The target is a DUF1456 domain-containing protein from Colwelliaceae: MINNDILRRVSNIFDLNDEKIRSVFALNQCTINAEQLVNFFKEKDDPAYQELLDVELASFLNGFIREKRGKKDGPQQEAELALNNNLIFNKLKIALSLKADEVLAIIELAELSLTKYELSALFRNANNKHYRKCSDEVLNAFLKGLTIQAKQ

The starting design is a 72-residue minibinder: GDIINKTHIFKVTDDDGKPIDVEAYVELKKDENGQYELVFYSKEKLSKDVIEQIQMDLDDYLYIQAVQYYNQ

Modelled complex:
């Protein structure tokens, strides 16, 4: 999944305007100016297209957790230099305070079914023997399910 | 509140999707790779799906409350 697309989809799902998006980045000490934000949302073939880095998306998602849950419920660690779908998915789940059955229901809106075991494995520490990599299909289904839920 | 080294009541669903409360003791332990995790002990025999729901709740708690504190 492309970081710029994840930022765009999350911003659309939660109706975040440009000012709000920049403030969410800033909650995790990541300063994005107005030009950078416009360039993140350009088409990839646009000469002004700016790739959103893993650490920048991590900062946004950490700021989103803080914005949704309050200052003391934000993550205590710095933004990760490398992201994967598991980390992105987990940060979104935490920000939205979602329990297992709620996450499964959202994914079901996008016509994908997981067991509670399969879901739990995506959120284990990466060093745990039960850890499973989150596919693009699963993360996309979650984002699609959030979009459907937001329209209801 | 702080649930570590205490009994806590978890709000989960049983295998039929019915809301249930599960009482369990919560303990902080290191996994086989030296990372901290929360584990629990229940007097009741629990299904695999109920166990996974409780484990997810504990993982969320550790992430929010303890990532820096316990996994530094």
């Amino acid at each position: 999944m492309i970081n710029n697309d994840i930022l765009r989809r999350v911003s659309n799902i939660f109706d975040l305007n440009d000012e709000k998006i920049r403030s969410v980045f800033a909650l995790n000490q990541c300063t994005i100016n107005a030009e950078q934000l416009v360039n993140f949302f350009k088409e990839k073939d646009d000469p002004a297209y700016q790739e959103l880095l893993d650490v920048e998306l991590a900062s946004f998602l950490n700021g989103f957790i803080r914005e949704k849950r309050g200052k003391k419920d934000g993550p205590q660690q710095e933004a990760e230099l490398a992201l994967n779908n598991n980390l992105i998915f987990n940060k979104l789940k935490i920000a939205l305070s979602l329990k297992a059955d709620e996450v499964l229901a959202i994914i079901e809106l996008a016509e994908l079914s997981l067991t509670k075991y399969e879901l739990s494995a995506l959120f284990r520490n990466a060093n745990n023997k039960h850890y499973r990599k989150c596919s693009d299909e699963v993360l996309n289904a979650f984002l699609k399910g959030l979009t459907i839920q937001a329209k209801q | 509140g702080d649930i570590i080294n205490k009994t806590h009541i978890f709000k989960v669903t049983d295998d039929d999707g019915k809301p249930i409360d599960v009482e369990a003791y919560v303990e902080l332990k290191k996994d086989e790779n030296g990372q901290y995790e929360l584990v629990f002990y229940s007097k009741e025999k629990l299904s695999k799906d109920v166990i996974e729901q409780i484990q997810m709740d504990l993982d969320d708690y550790l992430y929010i409350q303890a990532v820096q504190y316990y996994n530094q």

The site spans several target helices and loops and is rich in positive charge. The binder's first helix lies across it, setting Met56 among the target's Lys93, Ala100, Leu119, Ser120 and Phe123. Nearby, binder Asp57, Asp59 and Asp60 form salt bridges with target Lys99, Arg124 and Lys93, respectively. All structures and effects on binding here are a model's predictions, presumably reasonable but not measured.

## Candidate 1

Does Ile64→Tyr, in the binder's first helix, weaken or strengthen its grip? It greatly weakens the predicted grip. Ile64 rests against target Ile94, a natural pairing of hydrophobic side chains. With tyrosine, the binder has no reliable placement, so we can only infer that the larger ring is hard to accommodate in this design.

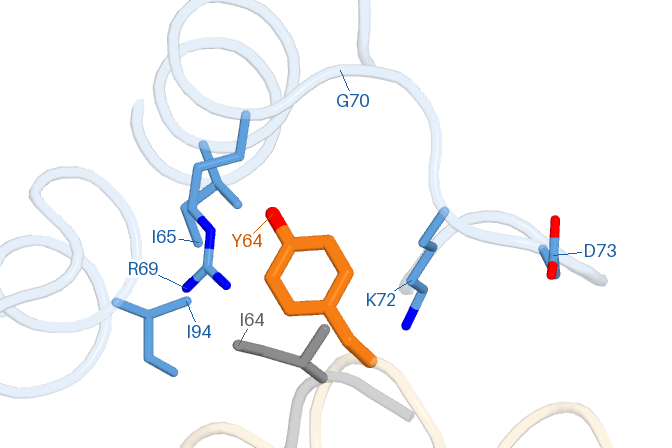
Ile64→Tyr, with the old side chain in gray, the new one in orange, and target residues including Arg69, Lys72 and Ile94 in blue. Only one of the repeated predictions is pictured each time, with dashes for its possible hydrogen bonds; some don't hold up in repeat predictions, and the text doesn't count them.

## Candidate 2

Does Gln53→Tyr, in the same helix, strengthen or weaken the complex? The modelled complex is much weaker. Gln53 lies against target Lys116, and the mutant has no dependable binding position. A rigid ring may fit beside that lysine less easily than a flexible polar chain.

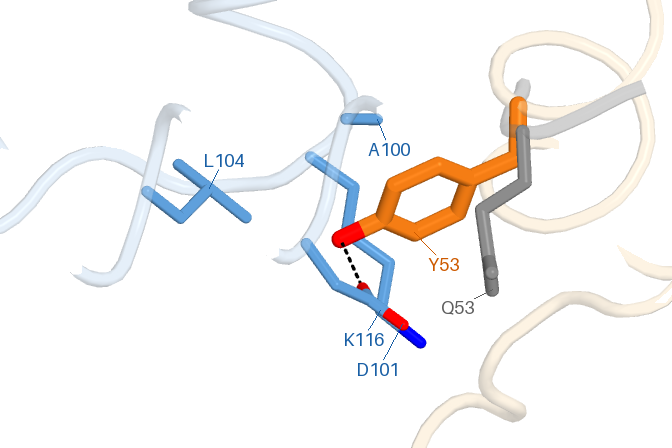
Gln53→Tyr beside target Ala100, Asp101, Leu104 and Lys116.

## Candidate 3

Should the pair Gln35→Asn and Gln55→Ser be avoided? Yes, predicted binding drops sharply. Gln35, on the binder's third strand, grazes target Asn127, while Gln55, on the first helix, leans on target Arg124. Both mutations shorten a side chain, but with no trustworthy structure and both made at once, neither can take the blame.

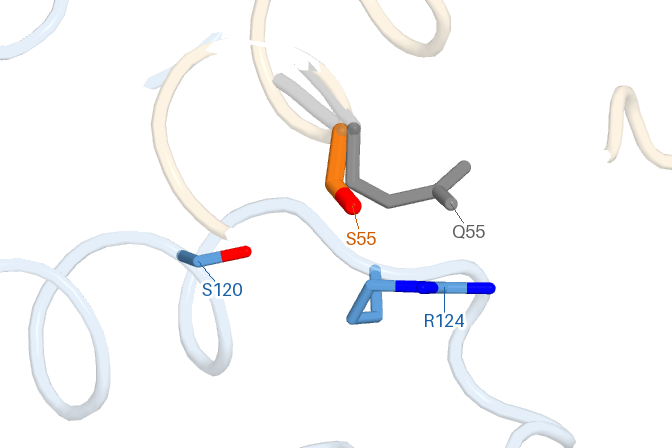
Gln55→Ser, overlaid on the earlier design's pose, near target Ser120 and Arg124.

## Candidate 4

Would you expect Ile64→Gln to loosen or tighten the binder's hold? The computed hold is far looser. An amide replaces the hydrocarbon that meets target Ile94, and no convincing arrangement emerges. Since tyrosine also fares poorly, the starting design may depend on isoleucine's compact, nonpolar shape here.

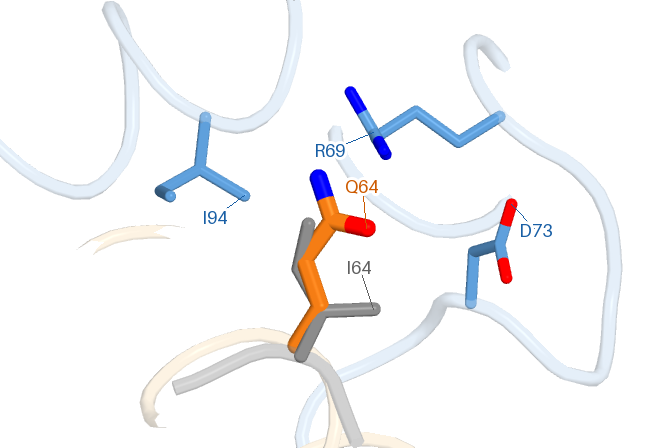
Ile64→Gln, overlaid on the earlier design's pose, near target Arg69, Asp73 and Ile94.

## Candidate 5

Is the complex stronger or weaker with Gln68→Glu, in the binder's second helix? It is predicted to be weaker. The mutation adds a negative charge with little change in shape. Gln68 has no consistent partner on the target and the mutant's placement is uncertain, so contacts do not explain the loss.

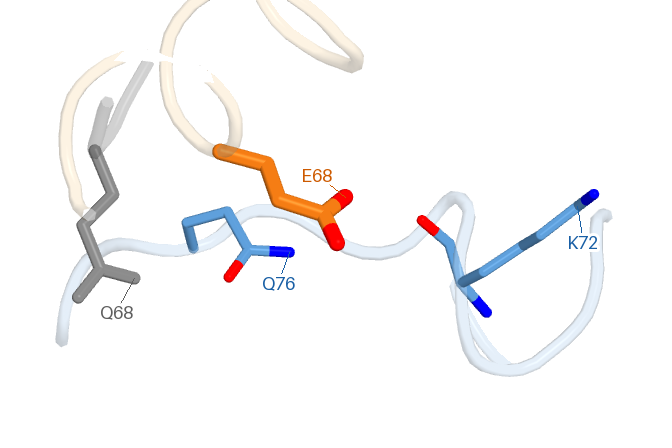
Gln68→Glu, overlaid on the earlier design's pose, near target Lys72 and Gln76.

## Candidate 6

Should we avoid combining Asn33→Leu with Gln53→Tyr? Yes, modelled binding falls steeply. Asn33, in a binder loop, only brushes target Asn127, and the double mutant cannot be placed with confidence. Tyrosine at position 53, beside target Lys116, is already damaging alone. The leucine does not rescue it, and its own effect remains unknown.

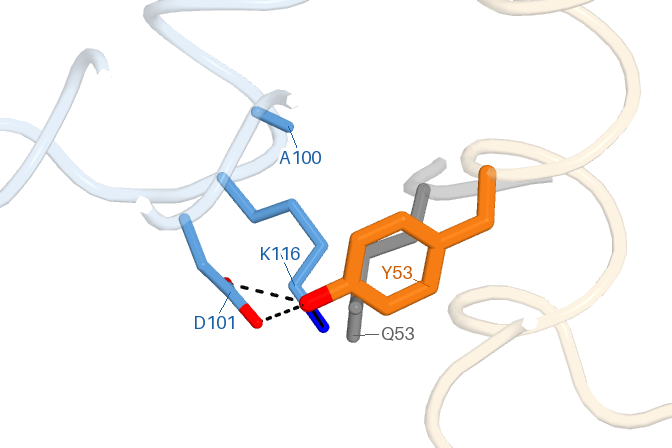
Gln53→Tyr beside target Ala100, Asp101 and Lys116.

## Candidate 7

Can you tell whether Met56→Leu weakens or strengthens the grip? It weakens the predicted grip severely. Met56 reaches from the first helix into a largely hydrophobic patch that includes target Ala100, Leu119 and Phe123. Leucine is also hydrophobic, yet yields no settled complex, which suggests that the patch suits methionine's longer, unbranched chain.

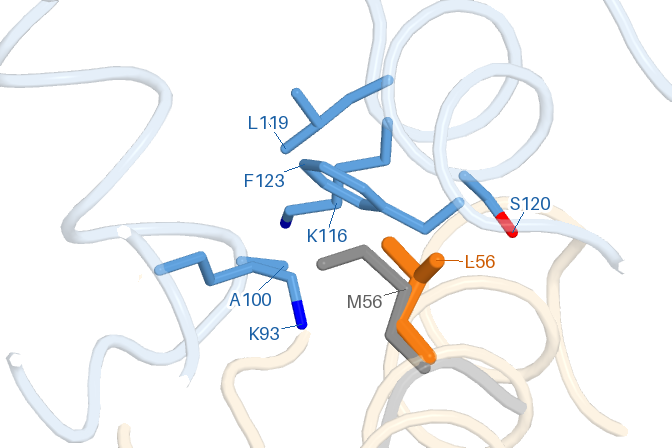
Met56→Leu, overlaid on the earlier design's pose, among target residues including Ala100, Leu119 and Phe123.

## Candidate 8

Does Asp60→Leu strengthen or weaken the complex? The computed complex is far weaker. Asp60, on the first helix, pairs with target Lys93 and touches target Ile94. Leucine could offer hydrophobic contact but cannot form a salt bridge, a plausible cause even though the mutant's structure is uncertain. The starting sequence is still the best design so far.

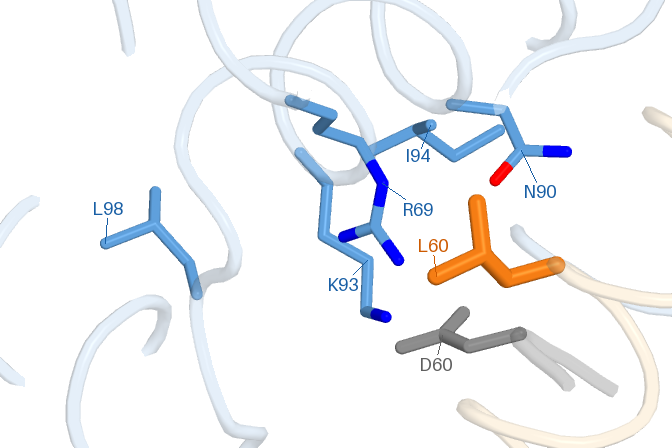
Asp60→Leu near target Arg69, Asn90, Lys93 and Ile94.

## Candidate 9

Should Val67→Pro, in the second helix, be avoided? No, it gives a large boost to predicted binding. Valine sits against target Gln77, whereas proline only skims target Pro75 and Gln77. The gains appear elsewhere: binder Gln35 settles against target Asn127, and binder Asp49 forms a salt bridge with target Lys116.

Proline restricts the backbone and often disrupts helices, but here it may favor a local shape that seats the whole binder better. Its own light contacts hardly account for the result. Pro67 is carried forward.

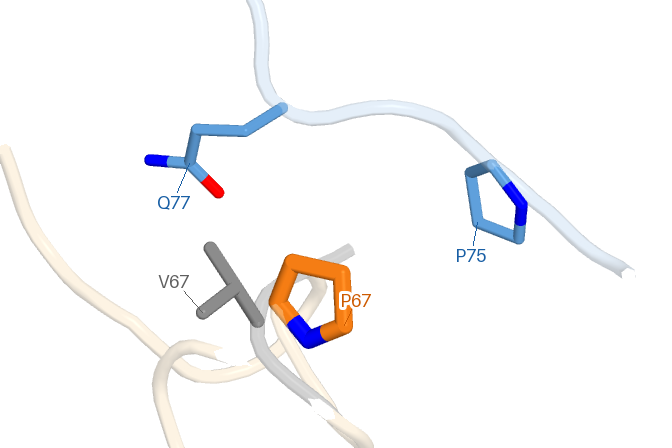
Val67→Pro beside target Pro75 and Gln77.

## Candidate 10

Do Glu52→Asp and Gln53→Phe together loosen or tighten the grip? They loosen the modelled grip a great deal. In the first helix, Glu52 lies along target Lys116 and Tyr117 and hydrogen-bonds to target Ser120, while Gln53 also meets that lysine. The mutant has no reliable placement. Phenylalanine may repeat tyrosine's trouble at position 53, though the shorter aspartate could also contribute.

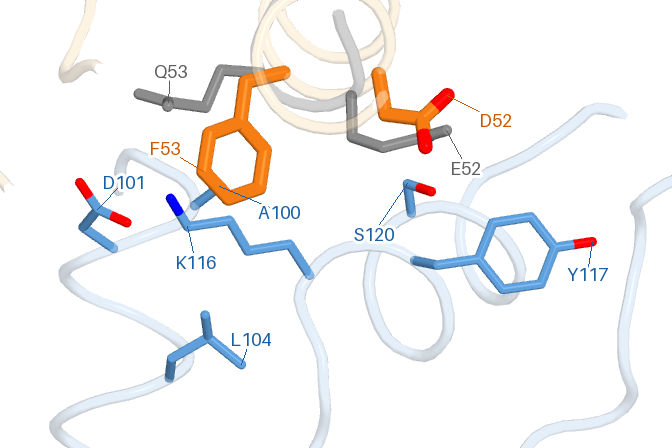
Glu52→Asp and Gln53→Phe near target Asp101, Lys116, Tyr117 and Ser120.

## Candidate 11

With Pro67 in place, does Ile64→Tyr strengthen or weaken the complex? It is predicted to strengthen it. Isoleucine here touches target Lys72 and Ile94. Tyrosine keeps both, extends to target Ile65 and Arg69, and adds a backbone hydrogen bond with Lys72. Elsewhere, binder Tyr63 hydrogen-bonds to target Glu80, and binder Asp59 and Gln68 rest against target Arg124 and Pro75, respectively.

This sequence differs from candidate 1 only by the proline, which perhaps positions the binder so that the ring has room. A mutation's value can depend on its neighbors. Tyr64 joins the best design so far.

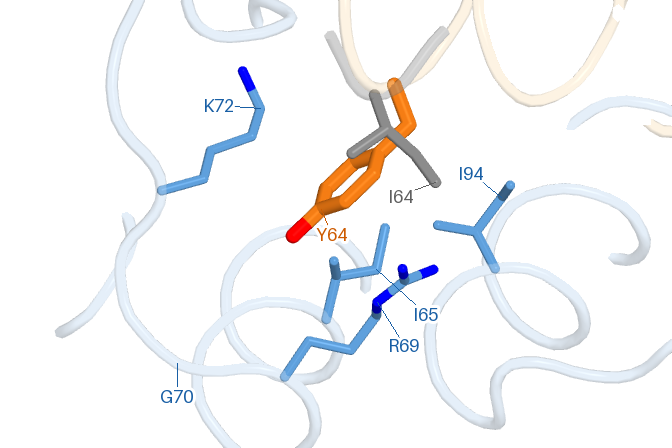
Ile64→Tyr among target Ile65, Arg69, Gly70, Lys72 and Ile94.

## Candidate 12

Is Gln53→Glu a mutation to avoid? Not necessarily, as predicted binding is about the same. Glutamate turns the contact with target Lys116 into a salt bridge, but also brings its negative charge close to target Asp101. The attraction and repulsion may cancel, and the candidate is set aside.

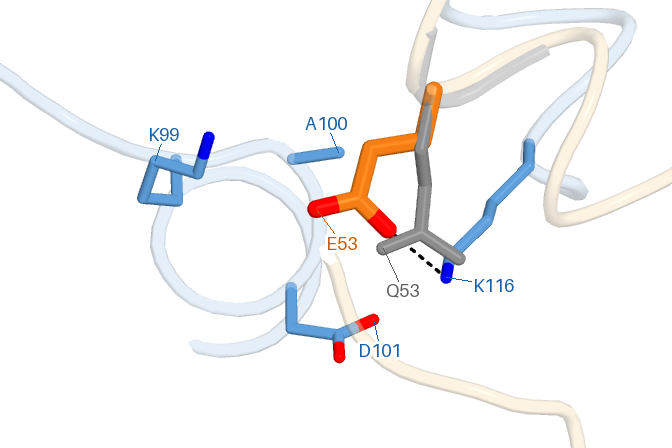
Gln53→Glu near target Lys99, Ala100, Asp101 and Lys116.

## Candidate 13

Would Lys11→Arg, on the binder's first strand, weaken or strengthen the grip? Neither, as the computed grip is essentially unchanged. Both residues make a backbone hydrogen bond with target Lys99, which probably depends little on which positive side chain is present. Lys11 stays.

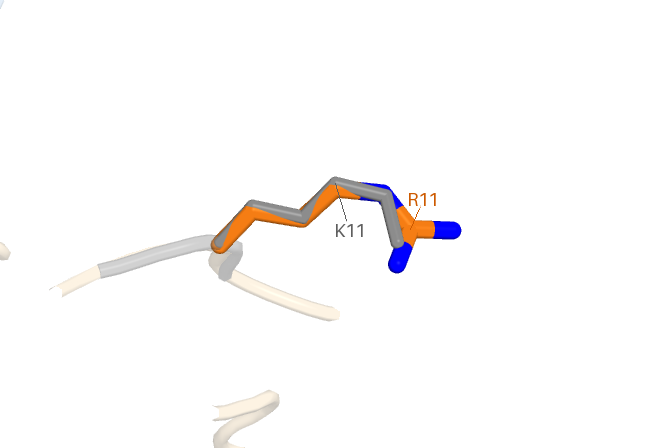
Lys11→Arg, with no target residue near enough to be drawn.

## Candidate 14

Does pairing Glu52→Ala with Gln53→Glu strengthen or weaken the complex? It strengthens the modelled complex. Ala52 still touches target Lys116 but gives up target Tyr117 and Ser120, including the hydrogen bond. Glu53 bridges to Lys116 and meets target Ala100, while remaining near target Asp101. Binder Thr13 gains hydrogen bonds to Lys116, and binder Glu37 gains a salt bridge with target Arg124. In exchange, binder Asp59 loses its packing on that arginine, and binder Tyr63 its bond to target Glu80.

Because Glu53 alone is neutral, alanine appears to make the difference, at least in its company. Its small size and preference for helices may let the binder sit more snugly. Both mutations are carried forward.

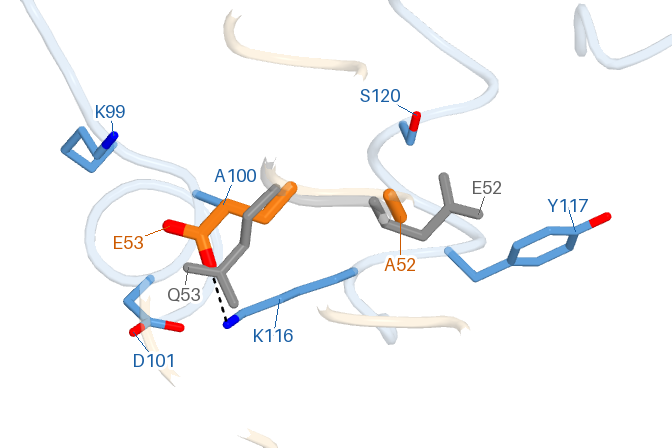
Glu52→Ala and Gln53→Glu near target Ala100, Asp101, Lys116, Tyr117 and Ser120.

## Candidate 15

Should Gln68→Tyr be avoided? Not necessarily, since it is predicted to be neutral. Gln68 now rests on target Pro75, which tyrosine only grazes. The larger side chain seems to find nothing more to hold on this target loop, and glutamine is retained.

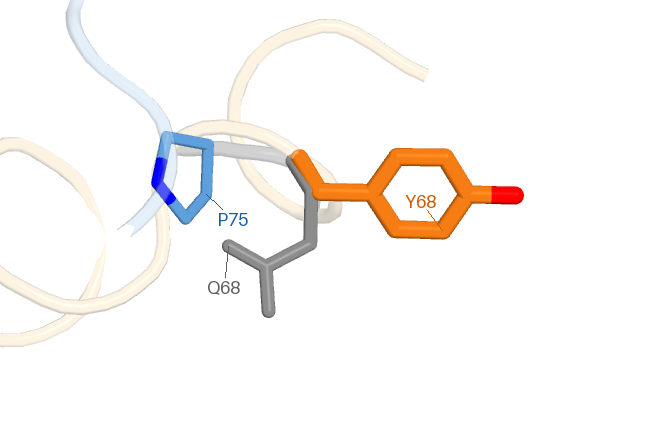
Gln68→Tyr beside target Pro75.

## Candidate 16

Do you think Asp60→Glu loosens or tightens the hold? Neither, as the predicted hold hardly changes. Glutamate preserves the contacts with target Lys93 and Ile94 and adds a salt bridge to target Arg69. Binder Ala52, Asp59 and Tyr63 also gain contacts, yet these additions bring no clear benefit.

Set beside the leucine in candidate 8, this suggests that negative charge matters more here than exact length. Asp60 stays.

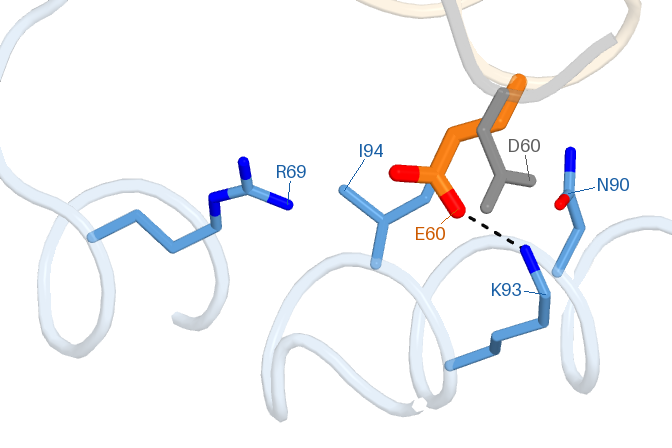
Asp60→Glu near target Arg69, Asn90, Lys93 and Ile94.

## Candidate 17

Does Gln55→Ser on its own strengthen or weaken the complex? It weakens the computed complex. Glutamine lies against target Arg124, which serine scarcely reaches. Binder Glu37 loses its salt bridge to that arginine, and binder Gln35 and Glu53 lose their packing on target Asn127 and Ala100, respectively.

New salt bridges, from binder Glu53 to target Lys99 and from binder Asp60 to target Arg69, do not make up for this. Gln55 may help hold Arg124 where its other partners can reach it, and it is kept.

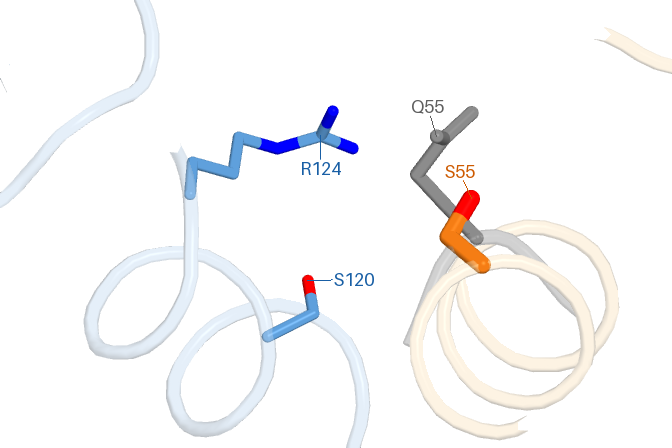
Gln55→Ser beside target Ser120 and Arg124.

## Candidate 18

Should Pro67→Trp together with Tyr70→Thr, both in the second helix, be avoided? Yes, predicted binding drops heavily. In the best design so far, Pro67 nestles against target Pro75, Gln76 and Gln77. Tryptophan instead lies along target Lys72 through Pro75, while Thr70 loses tyrosine's faint contacts with target Gln77, Leu87 and Asn125.

Binder Tyr64 trades its hydrogen bond with target Lys72 for bonds to the backbone of target Arg69 and Gly70, and binder Gln35 and Gln68 lose their packing. Removing the proline may unseat this end of the binder, but the two mutations cannot be judged separately. Neither is kept.

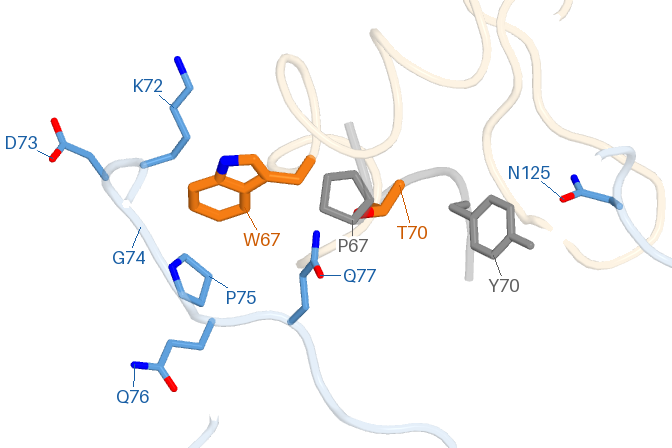
Pro67→Trp and Tyr70→Thr near target Lys72 through Gln77 and Asn125.

## What the target wants

The best design overall is candidate 14, which carries Glu52→Ala, Gln53→Glu, Ile64→Tyr and Val67→Pro and is predicted to bind far better than the start.

Its sequence is: GDIINKTHIFKVTDDDGKPIDVEAYVELKKDENGQYELVFYSKEKLSKDVIAEIQMDLDDYLYYQAPQYYNQ

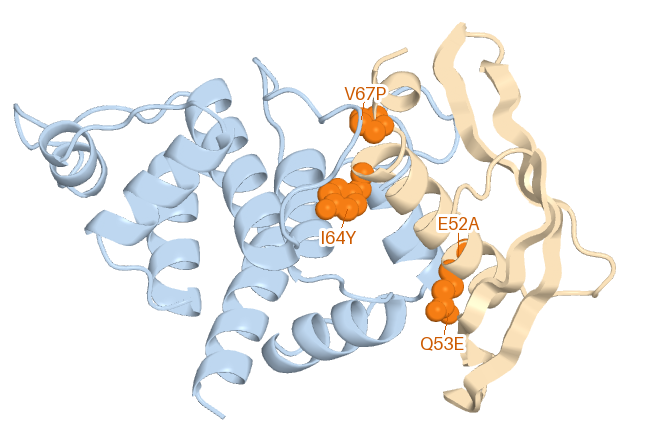
The whole final complex, with the target in pale blue, the binder in pale orange, and side chains that differ from the start as orange spheres.

The predictions favor a binder helix with a hydrophobic center and acidic flanks. Flexible Met56 fills the patch around target Ala100, Leu119 and Phe123, while binder Glu53, Asp57, Asp59 and Asp60 meet target Lys116, Lys99, Arg124 and Lys93, respectively. On the binder, position 60 accepts either acid, position 53 accepts glutamine or glutamate, and alanine is favored at 52 alongside Glu53. Binder Gln55 supplies the reach to meet target Arg124, supported by Glu37 from the third strand.

Toward the target loop that runs through Lys72 and Gln77, the predictions favor proline at binder position 67 and, with that proline present, tyrosine at 64. The binder also tolerates arginine at 11 and tyrosine at 68.

The predictions argue against aromatic rings at binder position 53, leucine at 56 or 60, serine at 55, and the pairing of Trp67 with Thr70. In the absence of Pro67, they also disfavor glutamate at 68 and either tyrosine or glutamine at 64.